Scientist: The target is a BLUF domain-containing protein from Paracoccus: METAFFLYRSRTELTAKSGQCTDILNEARARNLDLDLTGYLHLEDGRFYQWLEGPAEPLALVRDMILRDPRHRNVEFLWQGDLPERLFDGWRMGFGTSHPGTLFDWVAERGVKVSDLQDFARGLRDFMLNALPTKSI

The starting binder is this nanobody: EVQLLESGGGEVQPGGSLRLSCAASGFTISDAAMSWYRQAPGKQREWVSVIFRSGLTYYAESVKGRFTISRDNAKNTLYLQMSSLRAEDTAVYYCAKFPSTSRRSSPYWGQGTLVTVKP

Folding the sequences together gives this model.
């Protein structure tokens, strides 16, 4: 298993339109290019939700950077592990917000039990994957 | 052939300073993210500092304000200037190059240089 990953949520005062949120995205994309990471960032109701994946050592370094970033607080890792291959390949950092069809509507519609953290984490992963543009066949 | 050769380790008293060097060959050092890691006896290897292609630097909390990562592109060499050294800084220090393209999952590592801070 060559692809490590983690999924976390955190609290933030930032909005999608803030300059600091734009800075986070630009920094994440540049960092991920240098470190061969891919992922997706979702911002909804004062929370960041983020999936990051790639080589284990660079990923561990970024995990420490995320824990120390003052632009959010209360970082909670929901899921960590290894994958046979990337889920977000080609995305240095995808980005989404809660504009109609929020994360919580998505999970409710699919019967995801939010009080079960593993079930929520799987639902959140699936939500993020569904938010990506798909290539037409 | 990516090769990384660390030097500059040794014994030092608490409060002392050392500069570590990592001579790189087989790639241009400014084209990669470069990092220092360390491994104390009986512990897992831990990240110390990184310098990205942009020149932006980051530090582990335990060394922030005491260590400085830098590179000299003309010499193709990475540096770690260590100041205010403590007994807890005793470790083998490793230079690392992060892969810039995807087929390798782990960094390239040097052989390491030992830093000993005497109590």
């Amino acid at each position: 298993m060559e692809t490590a990953f983690f999924l976390y949520r955190s609290r933030t005062e930032l909005t999608a339109k803030s300059g600091q949120c734009t800075d986070i995205l630009n920094e994440a994309r540049a960092r991920n290019l240098d470190l061969d990471l891919t992922g997706y960032l979702h911002l909804e109701d004062g929370r960041f939700y983020q999936w990051l994946e790639g080589p284990a050592e660079p990923l561990a370094l970024v995990r420490d950077m995320i824990l120390r970033d003052p632009r959010h607080r209360n970082v909670e890792f929901l899921w960590q592990g290894d994958l046979p291959e990337r889920l977000f390949d080609g995305w240095r950092m995808g980005f989404g917000t809660s504009h109609p069809g929020t994360l919580f509507d998505w999970v409710a519609e699919r019967g995801v039990k939010v009080s079960d953290l593993q079930d929520f984490a799987r639902g959140l992963r699936d939500f993020m994957l569904n938010a990506l543009p798909t290539k037409s066949i | 052939e990516v090769q990384l050769l660390e030097s500059g380790g040794g014994e030092v008293q608490p409060g002392g300073s050392l500069r570590l060097s990592c001579a790189a060959s087989g790639f241009t050092i400014s084209d990669a993210a470069m990092s220092w890691y360390r491994q104390a006896p009986g512990k897992q290897r831990e990240w110390v500092s990184v310098i990205f292609r942009s020149g932006l630097t980051y530090y582990a909390e335990s060394v922030k304000g005491r260590f400085t990562i830098s590179r000299d592109n003309a010499k193709n060499t990475l540096y770690l200037q260590m100041s205010s050294l403590r007994a807890e800084d005793t470790a083998v220090y490793y230079c690392a190059k992060f892969p810039s393209t995807s087929r390798r999952s782990s960094p390239y590592w040097g052989q390491g240089t030992l830093v000993t801070v005497k109590p």

Colleague: All the structures and effects on binding here are computed estimates, untested by experiment.

Scientist: Numbering sequentially along each chain, the first candidate swaps Phe98 to Tyr and Ser100 to Thr in the binder's CDR3. Is it worth it?

Colleague: Not for binding; no real change is expected. The binder's Phe98 rests against the target's hydrophobic Leu35, Pro58 and Leu61, while the more polar Tyr loses Leu61. Position 100 makes no steady contact either way, and the binder's Trp47 leaves target Asp64. The starting design remains the reference for comparison.

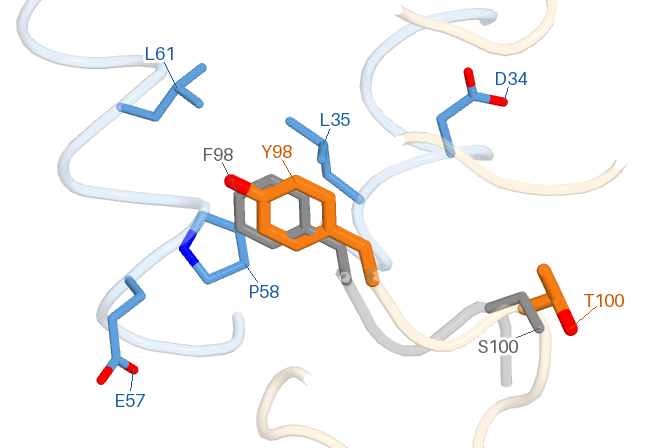
Phe98 to Tyr and Ser100 to Thr, with old side chains gray, new ones orange, and target residues including Leu35, Pro58 and Leu61 blue. Throughout, dashed lines are the polar contacts of just the one model drawn; the description keeps to bonds found in a majority of the models.

Scientist: Is binding lower or higher after Ala33 to Val in CDR1 and Phe52 to Tyr in CDR2?

Colleague: Much lower, by prediction, with no reliable placement on the target. Binder Ala33 only grazes target Asp34 and Leu35, but Phe52 nestles against those two plus Arg31 and Met65. Extra bulk or a hydroxyl may fit poorly there, though either swap could be responsible.

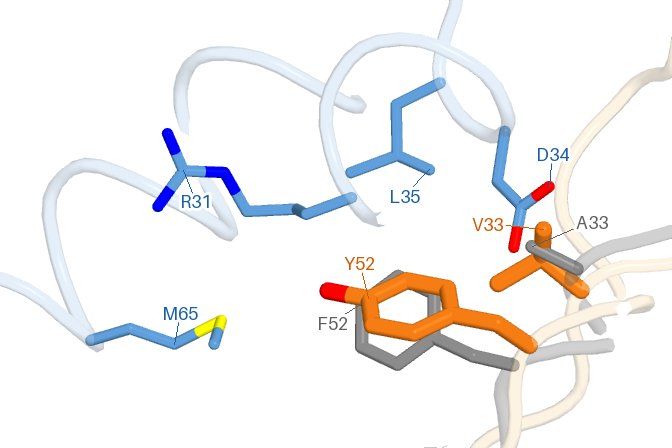
Phe52 to Tyr and Ala33 to Val, with target Arg31, Asp34, Leu35 and Met65.

Scientist: Would Phe98 to Tyr with Thr101 to Asn, both in CDR3, be a step backward?

Colleague: No, the prediction is more like standing still. Tyr again keeps target Leu35 and Pro58 without Leu61, and Asn loses Thr's faint touch on target Asp36. Binder Lys64 also comes near the target's like-charged Arg68. The reference stays.

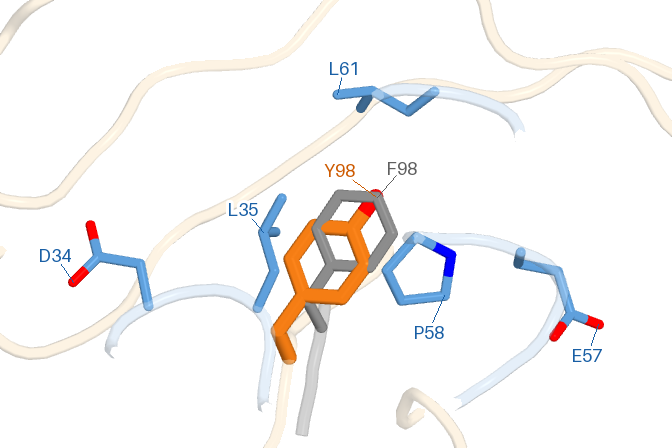
Phe98 to Tyr, with target Leu35, Pro58 and Leu61.

Scientist: Do Phe52 to Leu, Ser100 to Thr and Ser105 to Arg make the nanobody bind better?

Colleague: No, it is predicted to bind far worse, and no convincing complex emerges. In the reference's CDR3, Ser100 has no steady partner and Ser105 just brushes target Glu2 and Pro55. That makes the loss of CDR2's well-packed ring my main suspect.

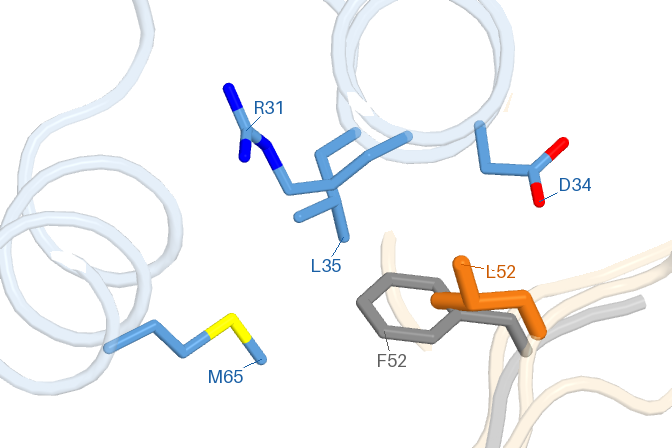
Phe52 to Leu, with target Arg31, Asp34, Leu35 and Met65.

Scientist: How about Arg103 to Lys and Ser105 to Tyr in CDR3? Worth it?

Colleague: Probably, yes. A gain in binding is predicted. Where Ser hardly reached the target, Tyr lies against its Met1, Glu2, Gly54 and Pro55 and hydrogen bonds to Thr3 and Arg86. Binder Lys103 only skims target Met1, where Arg had no steady contact. Tyr's broad ring and polar tip likely matter more, though the swaps come together. Both carry forward into the new reference.

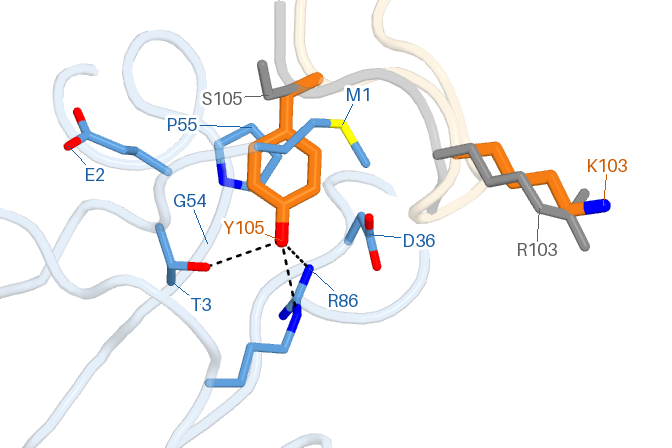
Ser105 to Tyr and Arg103 to Lys, with target Met1, Glu2, Thr3, Pro55 and Arg86.

Scientist: Does binding fall or rise with Ala33 to Ser, Val50 to Ile and Pro107 to Lys, one in each CDR?

Colleague: It falls sharply in the prediction, and the binder shifts. Ser loses Ala's light contacts, Ile trades Val's packing against target Leu61 for a graze of Met65, and Lys gives up Pro's contact with target Glu57 despite their opposite charges. Binder Phe98 also leaves target Pro58, and Tyr105 leaves target Met1 and Glu2. The original shapes may help seat the whole interface.

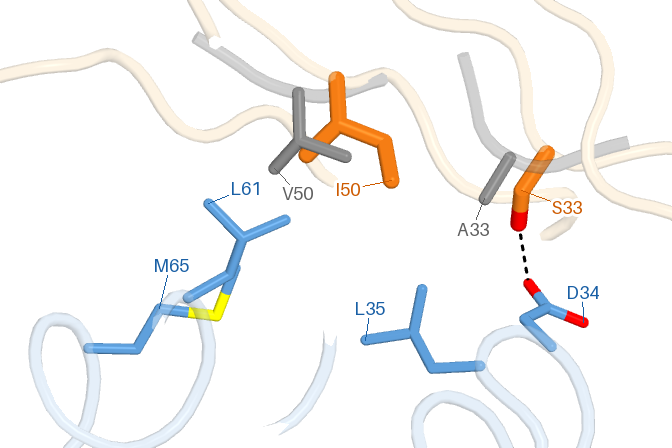
Val50 to Ile and Ala33 to Ser, with target Asp34, Leu35, Leu61 and Met65.

Scientist: Would Phe52 to Leu and Tyr105 to Ser set this binder back?

Colleague: Yes, predicted binding worsens greatly, with no trustworthy arrangement left. One ring is removed from the target patch around Leu35 and another from the patch around Pro55, so the binder plausibly loses two anchors at once.

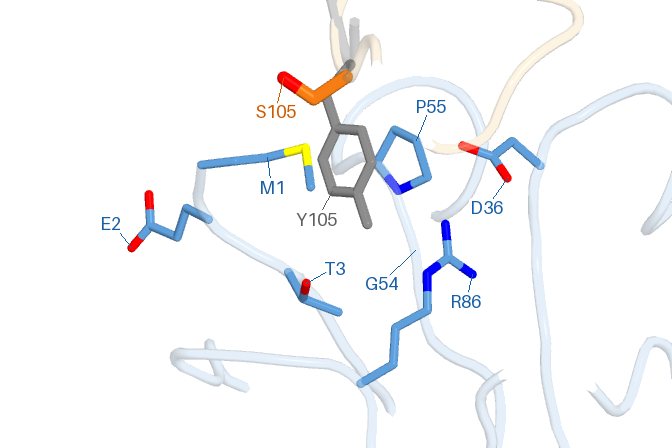
Tyr105 to Ser, with target Met1, Thr3, Pro55 and Arg86.

Scientist: Does the binder do better with Phe52 to Leu, Thr101 to Ser and Tyr105 to Arg?

Colleague: No, far weaker binding is expected, and its position is too uncertain to read contacts. Binder Thr101 only grazed target Asp36, so the missing rings are the likelier cause.

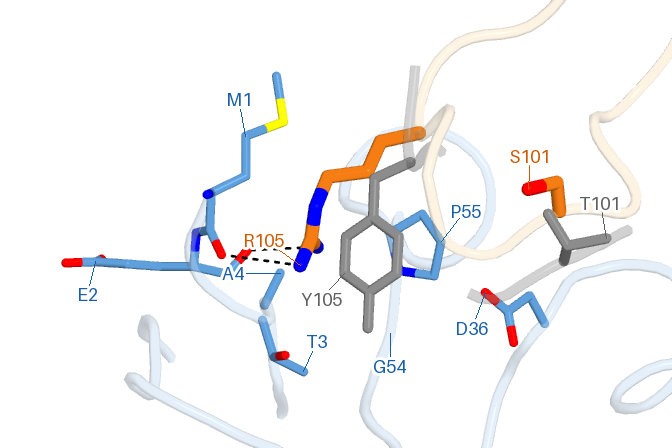
Tyr105 to Arg and Thr101 to Ser, with target Met1, Glu2, Asp36 and Pro55.

Scientist: Is Phe52 to Leu worthwhile alongside Thr101 to His and Arg104 to Ile in CDR3?

Colleague: Probably not; binding is predicted to fall steeply. Leu keeps target Leu35 but loses Arg31, Asp34 and Met65, suggesting that a branched side chain cannot cover what the flat ring does. His brushes target Leu33 instead of Asp36, and Ile drops Arg's slight touch on target Met1. Binder Tyr105 also slips off target Gly54.

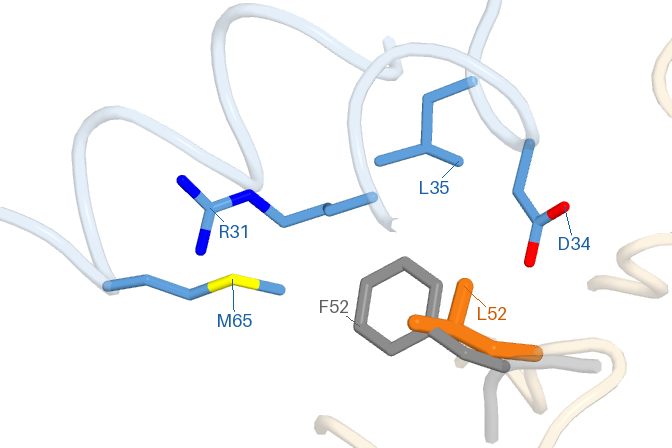
Phe52 to Leu, with the target's Arg31, Asp34, Leu35 and Met65.

Scientist: Is binding lower or higher with the binder swaps Phe52 to Leu, Thr101 to Asn and Tyr105 to Arg?

Colleague: Far lower, as modelled. Without a dependable complex, the new contacts are unknown, but losing the packing of both rings would again account for it.

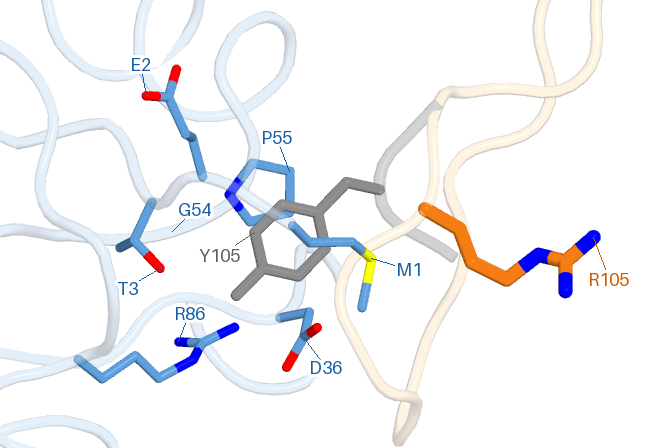
Tyr105 to Arg laid onto the reference's pose, with target Met1, Thr3, Pro55 and Arg86.

Scientist: Would Pro99 to Arg, Ser102 to Arg and Tyr105 to Ser, all in CDR3, be a step backward?

Colleague: Yes, computed binding worsens. Binder Arg99 touches only lightly, as Pro did. Arg102 goes beyond Ser's faint contacts, leaning on target Arg86 and forming a salt bridge with Asp89, and binder Ala33 settles against target Asp34. But Ser105 merely skims target Met1 and Pro55. The gains apparently cannot repay Tyr's packing and hydrogen bonds.

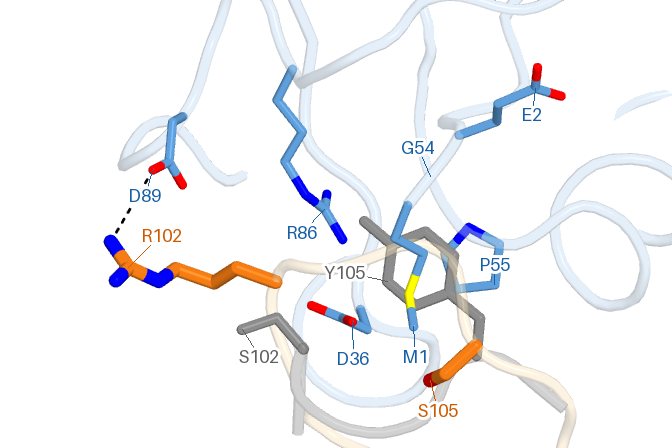
Tyr105 to Ser and Ser102 to Arg, with target Met1, Pro55, Arg86 and Asp89.

Scientist: Do Asp31 to Ser in CDR1, Ser54 to Gly in CDR2 and Tyr105 to Lys improve binding?

Colleague: No, it is predicted to weaken. Binder positions 31 and 54 have no steady contact before or after. Lys only grazes target Glu2 and Pro55 and lacks Tyr's hydrogen bonds, so a flexible positive chain seems a poor substitute, even near an acidic residue.

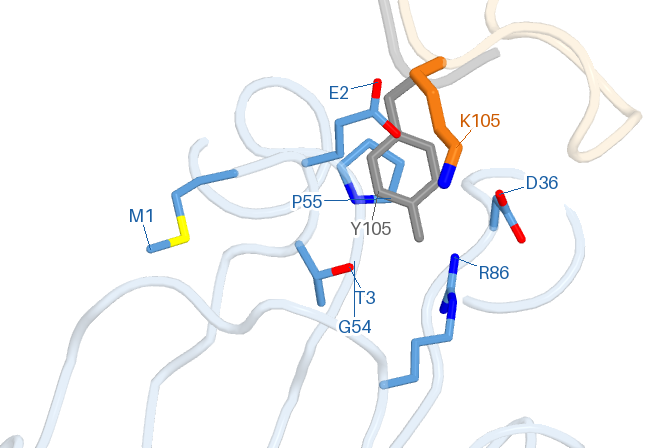
Tyr105 to Lys, with target Glu2, Thr3, Pro55 and Arg86.

Scientist: Consider Phe98 to Tyr, Ser100 to Thr and Thr101 to Asn together in CDR3. Worth it?

Colleague: Probably, yes; stronger binding is predicted, and all three enter the new reference. The contacts don't explain why. Tyr keeps Phe's hold on target Leu35, Pro58 and Leu61, binder position 100 still lacks a partner, and Asn brushes target Asp36 as Thr did. These swaps were neutral in the two pairings on the starting design, so the combination or the altered loop may matter.

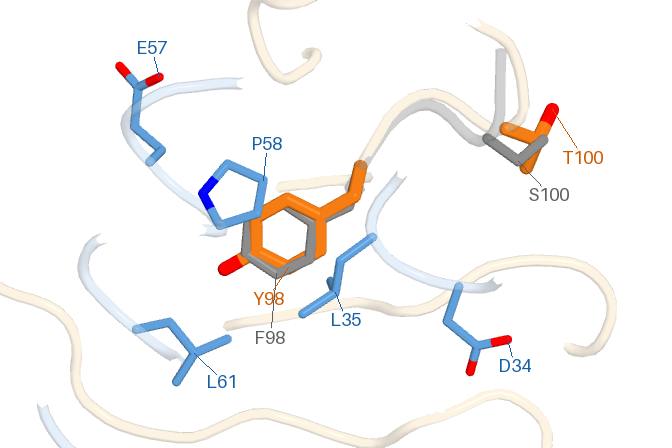
Phe98 to Tyr and Ser100 to Thr, with target Leu35, Pro58 and Leu61.

Scientist: Does binding go down or up after Phe52 to Leu, Tyr98 to Phe and Tyr105 to Arg in the binder?

Colleague: Far down, by prediction, with no credible bound arrangement. Phe at 98 previously covered the same target residues as Tyr, so I suspect mainly the rings lost at 52 and 105.

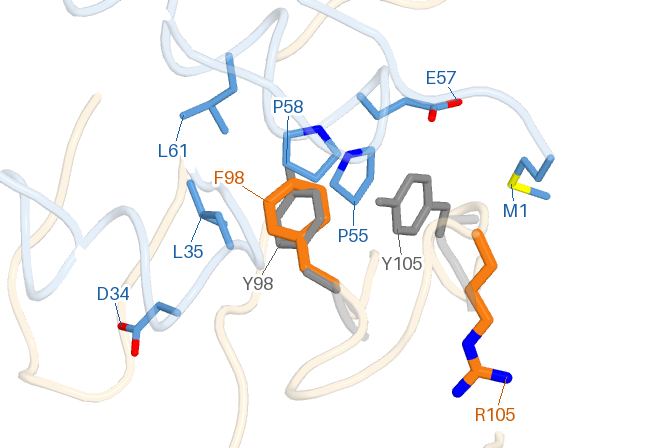
Tyr105 to Arg and Tyr98 to Phe, with target Met1, Leu35, Pro55, Pro58 and Leu61.

Scientist: Would Ile29 to Val in CDR1, Leu56 to Ser in CDR2 and Tyr105 to Arg be a setback?

Colleague: Yes, a large one is predicted, even with binder Phe52 intact. Positions 29 and 56 make no steady contact either way. Arg keeps packing against target Met1 and a hydrogen bond to Thr3, but loses Tyr's other contacts and puts positive charge near target Arg86, which may repel it. Binder Ser102 also loses its hydrogen bond to target Asp36. New packing by binder Ala33, Trp47 and Glu61 apparently doesn't compensate.

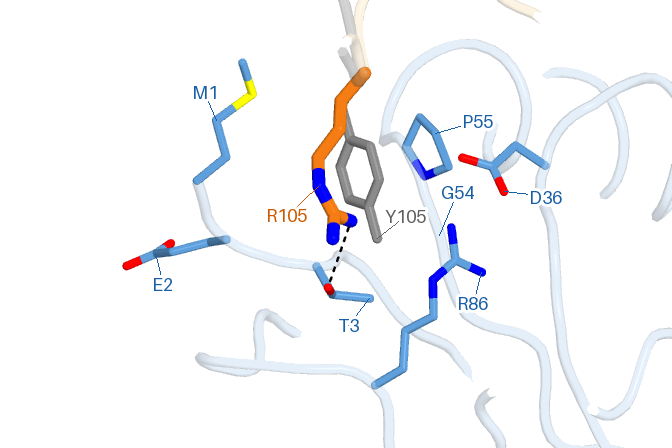
Tyr105 to Arg, with target Met1, Thr3, Asp36 and Arg86.

Scientist: Do Tyr59 to Val in CDR2 and Tyr105 to Phe make it bind better?

Colleague: No, modelled binding is worse. Phe retains target Met1, Glu2 and Pro55, but loses packing against Thr3 and Gly54 and the hydrogen bonds to Thr3 and Arg86. That suggests the hydroxyl matters. However, Val also loses Tyr59's backbone hydrogen bond to target Arg68, so the blame may be shared. Binder Glu61 gains packing there, while Ser102 loses its bond to target Asp36.

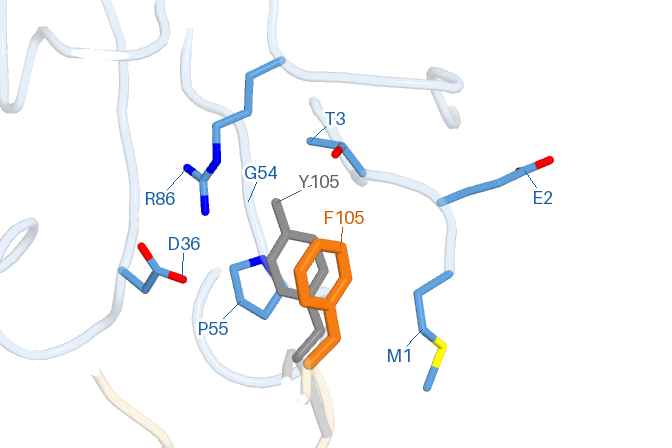
Tyr105 to Phe, with target Met1, Glu2, Thr3, Pro55 and Arg86.

Scientist: Are Val50 to Tyr and Arg53 to Ile in CDR2, plus Ser102 to Asn in CDR3, worth making?

Colleague: Probably not; binding is predicted to drop heavily, and the binder cannot be placed reliably. Val sat against target Leu61, Arg formed a salt bridge and backbone hydrogen bond with target Asp34, and Ser bonded to target Asp36. Crowding or the lost charge pair could each contribute.

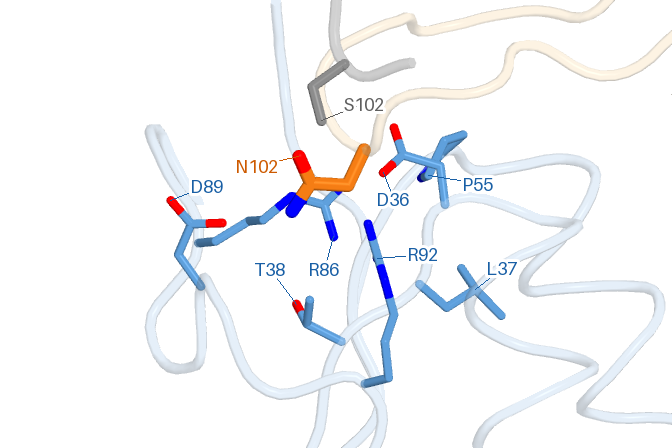
Ser102 to Asn laid onto the reference's pose, with target Asp36, Arg86 and Asp89.

Scientist: Which design comes out best overall?

Colleague: The one carrying Phe98 to Tyr, Ser100 to Thr, Thr101 to Asn, Arg103 to Lys and Ser105 to Tyr. It is predicted to bind far better than the start, with a confidently modelled interface: EVQLLESGGGEVQPGGSLRLSCAASGFTISDAAMSWYRQAPGKQREWVSVIFRSGLTYYAESVKGRFTISRDNAKNTLYLQMSSLRAEDTAVYYCAKYPTNSKRYSPYWGQGTLVTVKP

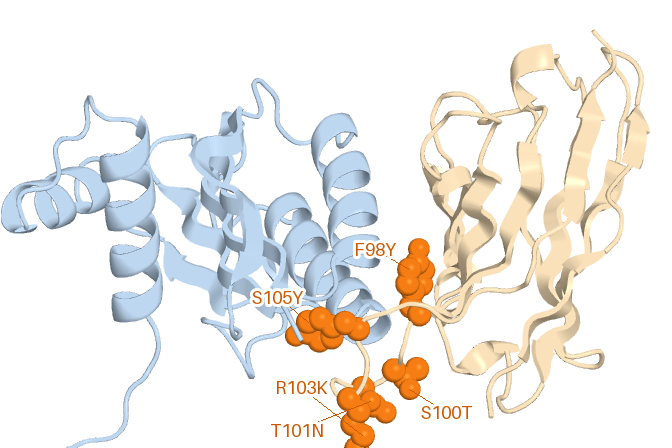
The whole final complex, with the target pale blue, the binder pale orange and side chains that differ from the start as orange spheres.

Scientist: So what does this target want from a binder?

Colleague: The predictions favor aromatic rings on three patches. Binder Phe52 covers target Arg31, Asp34, Leu35 and Met65. Tyr98 covers target Leu35, Pro58 and Leu61, as Phe also can. Tyr105 spans the target's N-terminal residues, Gly54 and Pro55 while hydrogen bonding to Thr3 and Arg86.

Around these, they favor compact nonpolar side chains, binder Val50 against target Leu61 and Pro107 against target Glu57, with framework Trp47 also on Leu61. Polar partners complete the interface: binder Arg53 pairs with target Asp34, Ser102 bonds to target Asp36, and binder Tyr58, Tyr59 and Glu61 engage target Arg68.

Since every candidate combines swaps, lessons about single positions are inferences. Still, the predictions argue against Leu or Tyr at binder position 52, against Ser, Lys, Arg or Phe at 105, and, more tentatively, against enlarging Val50 or removing Arg53's charge.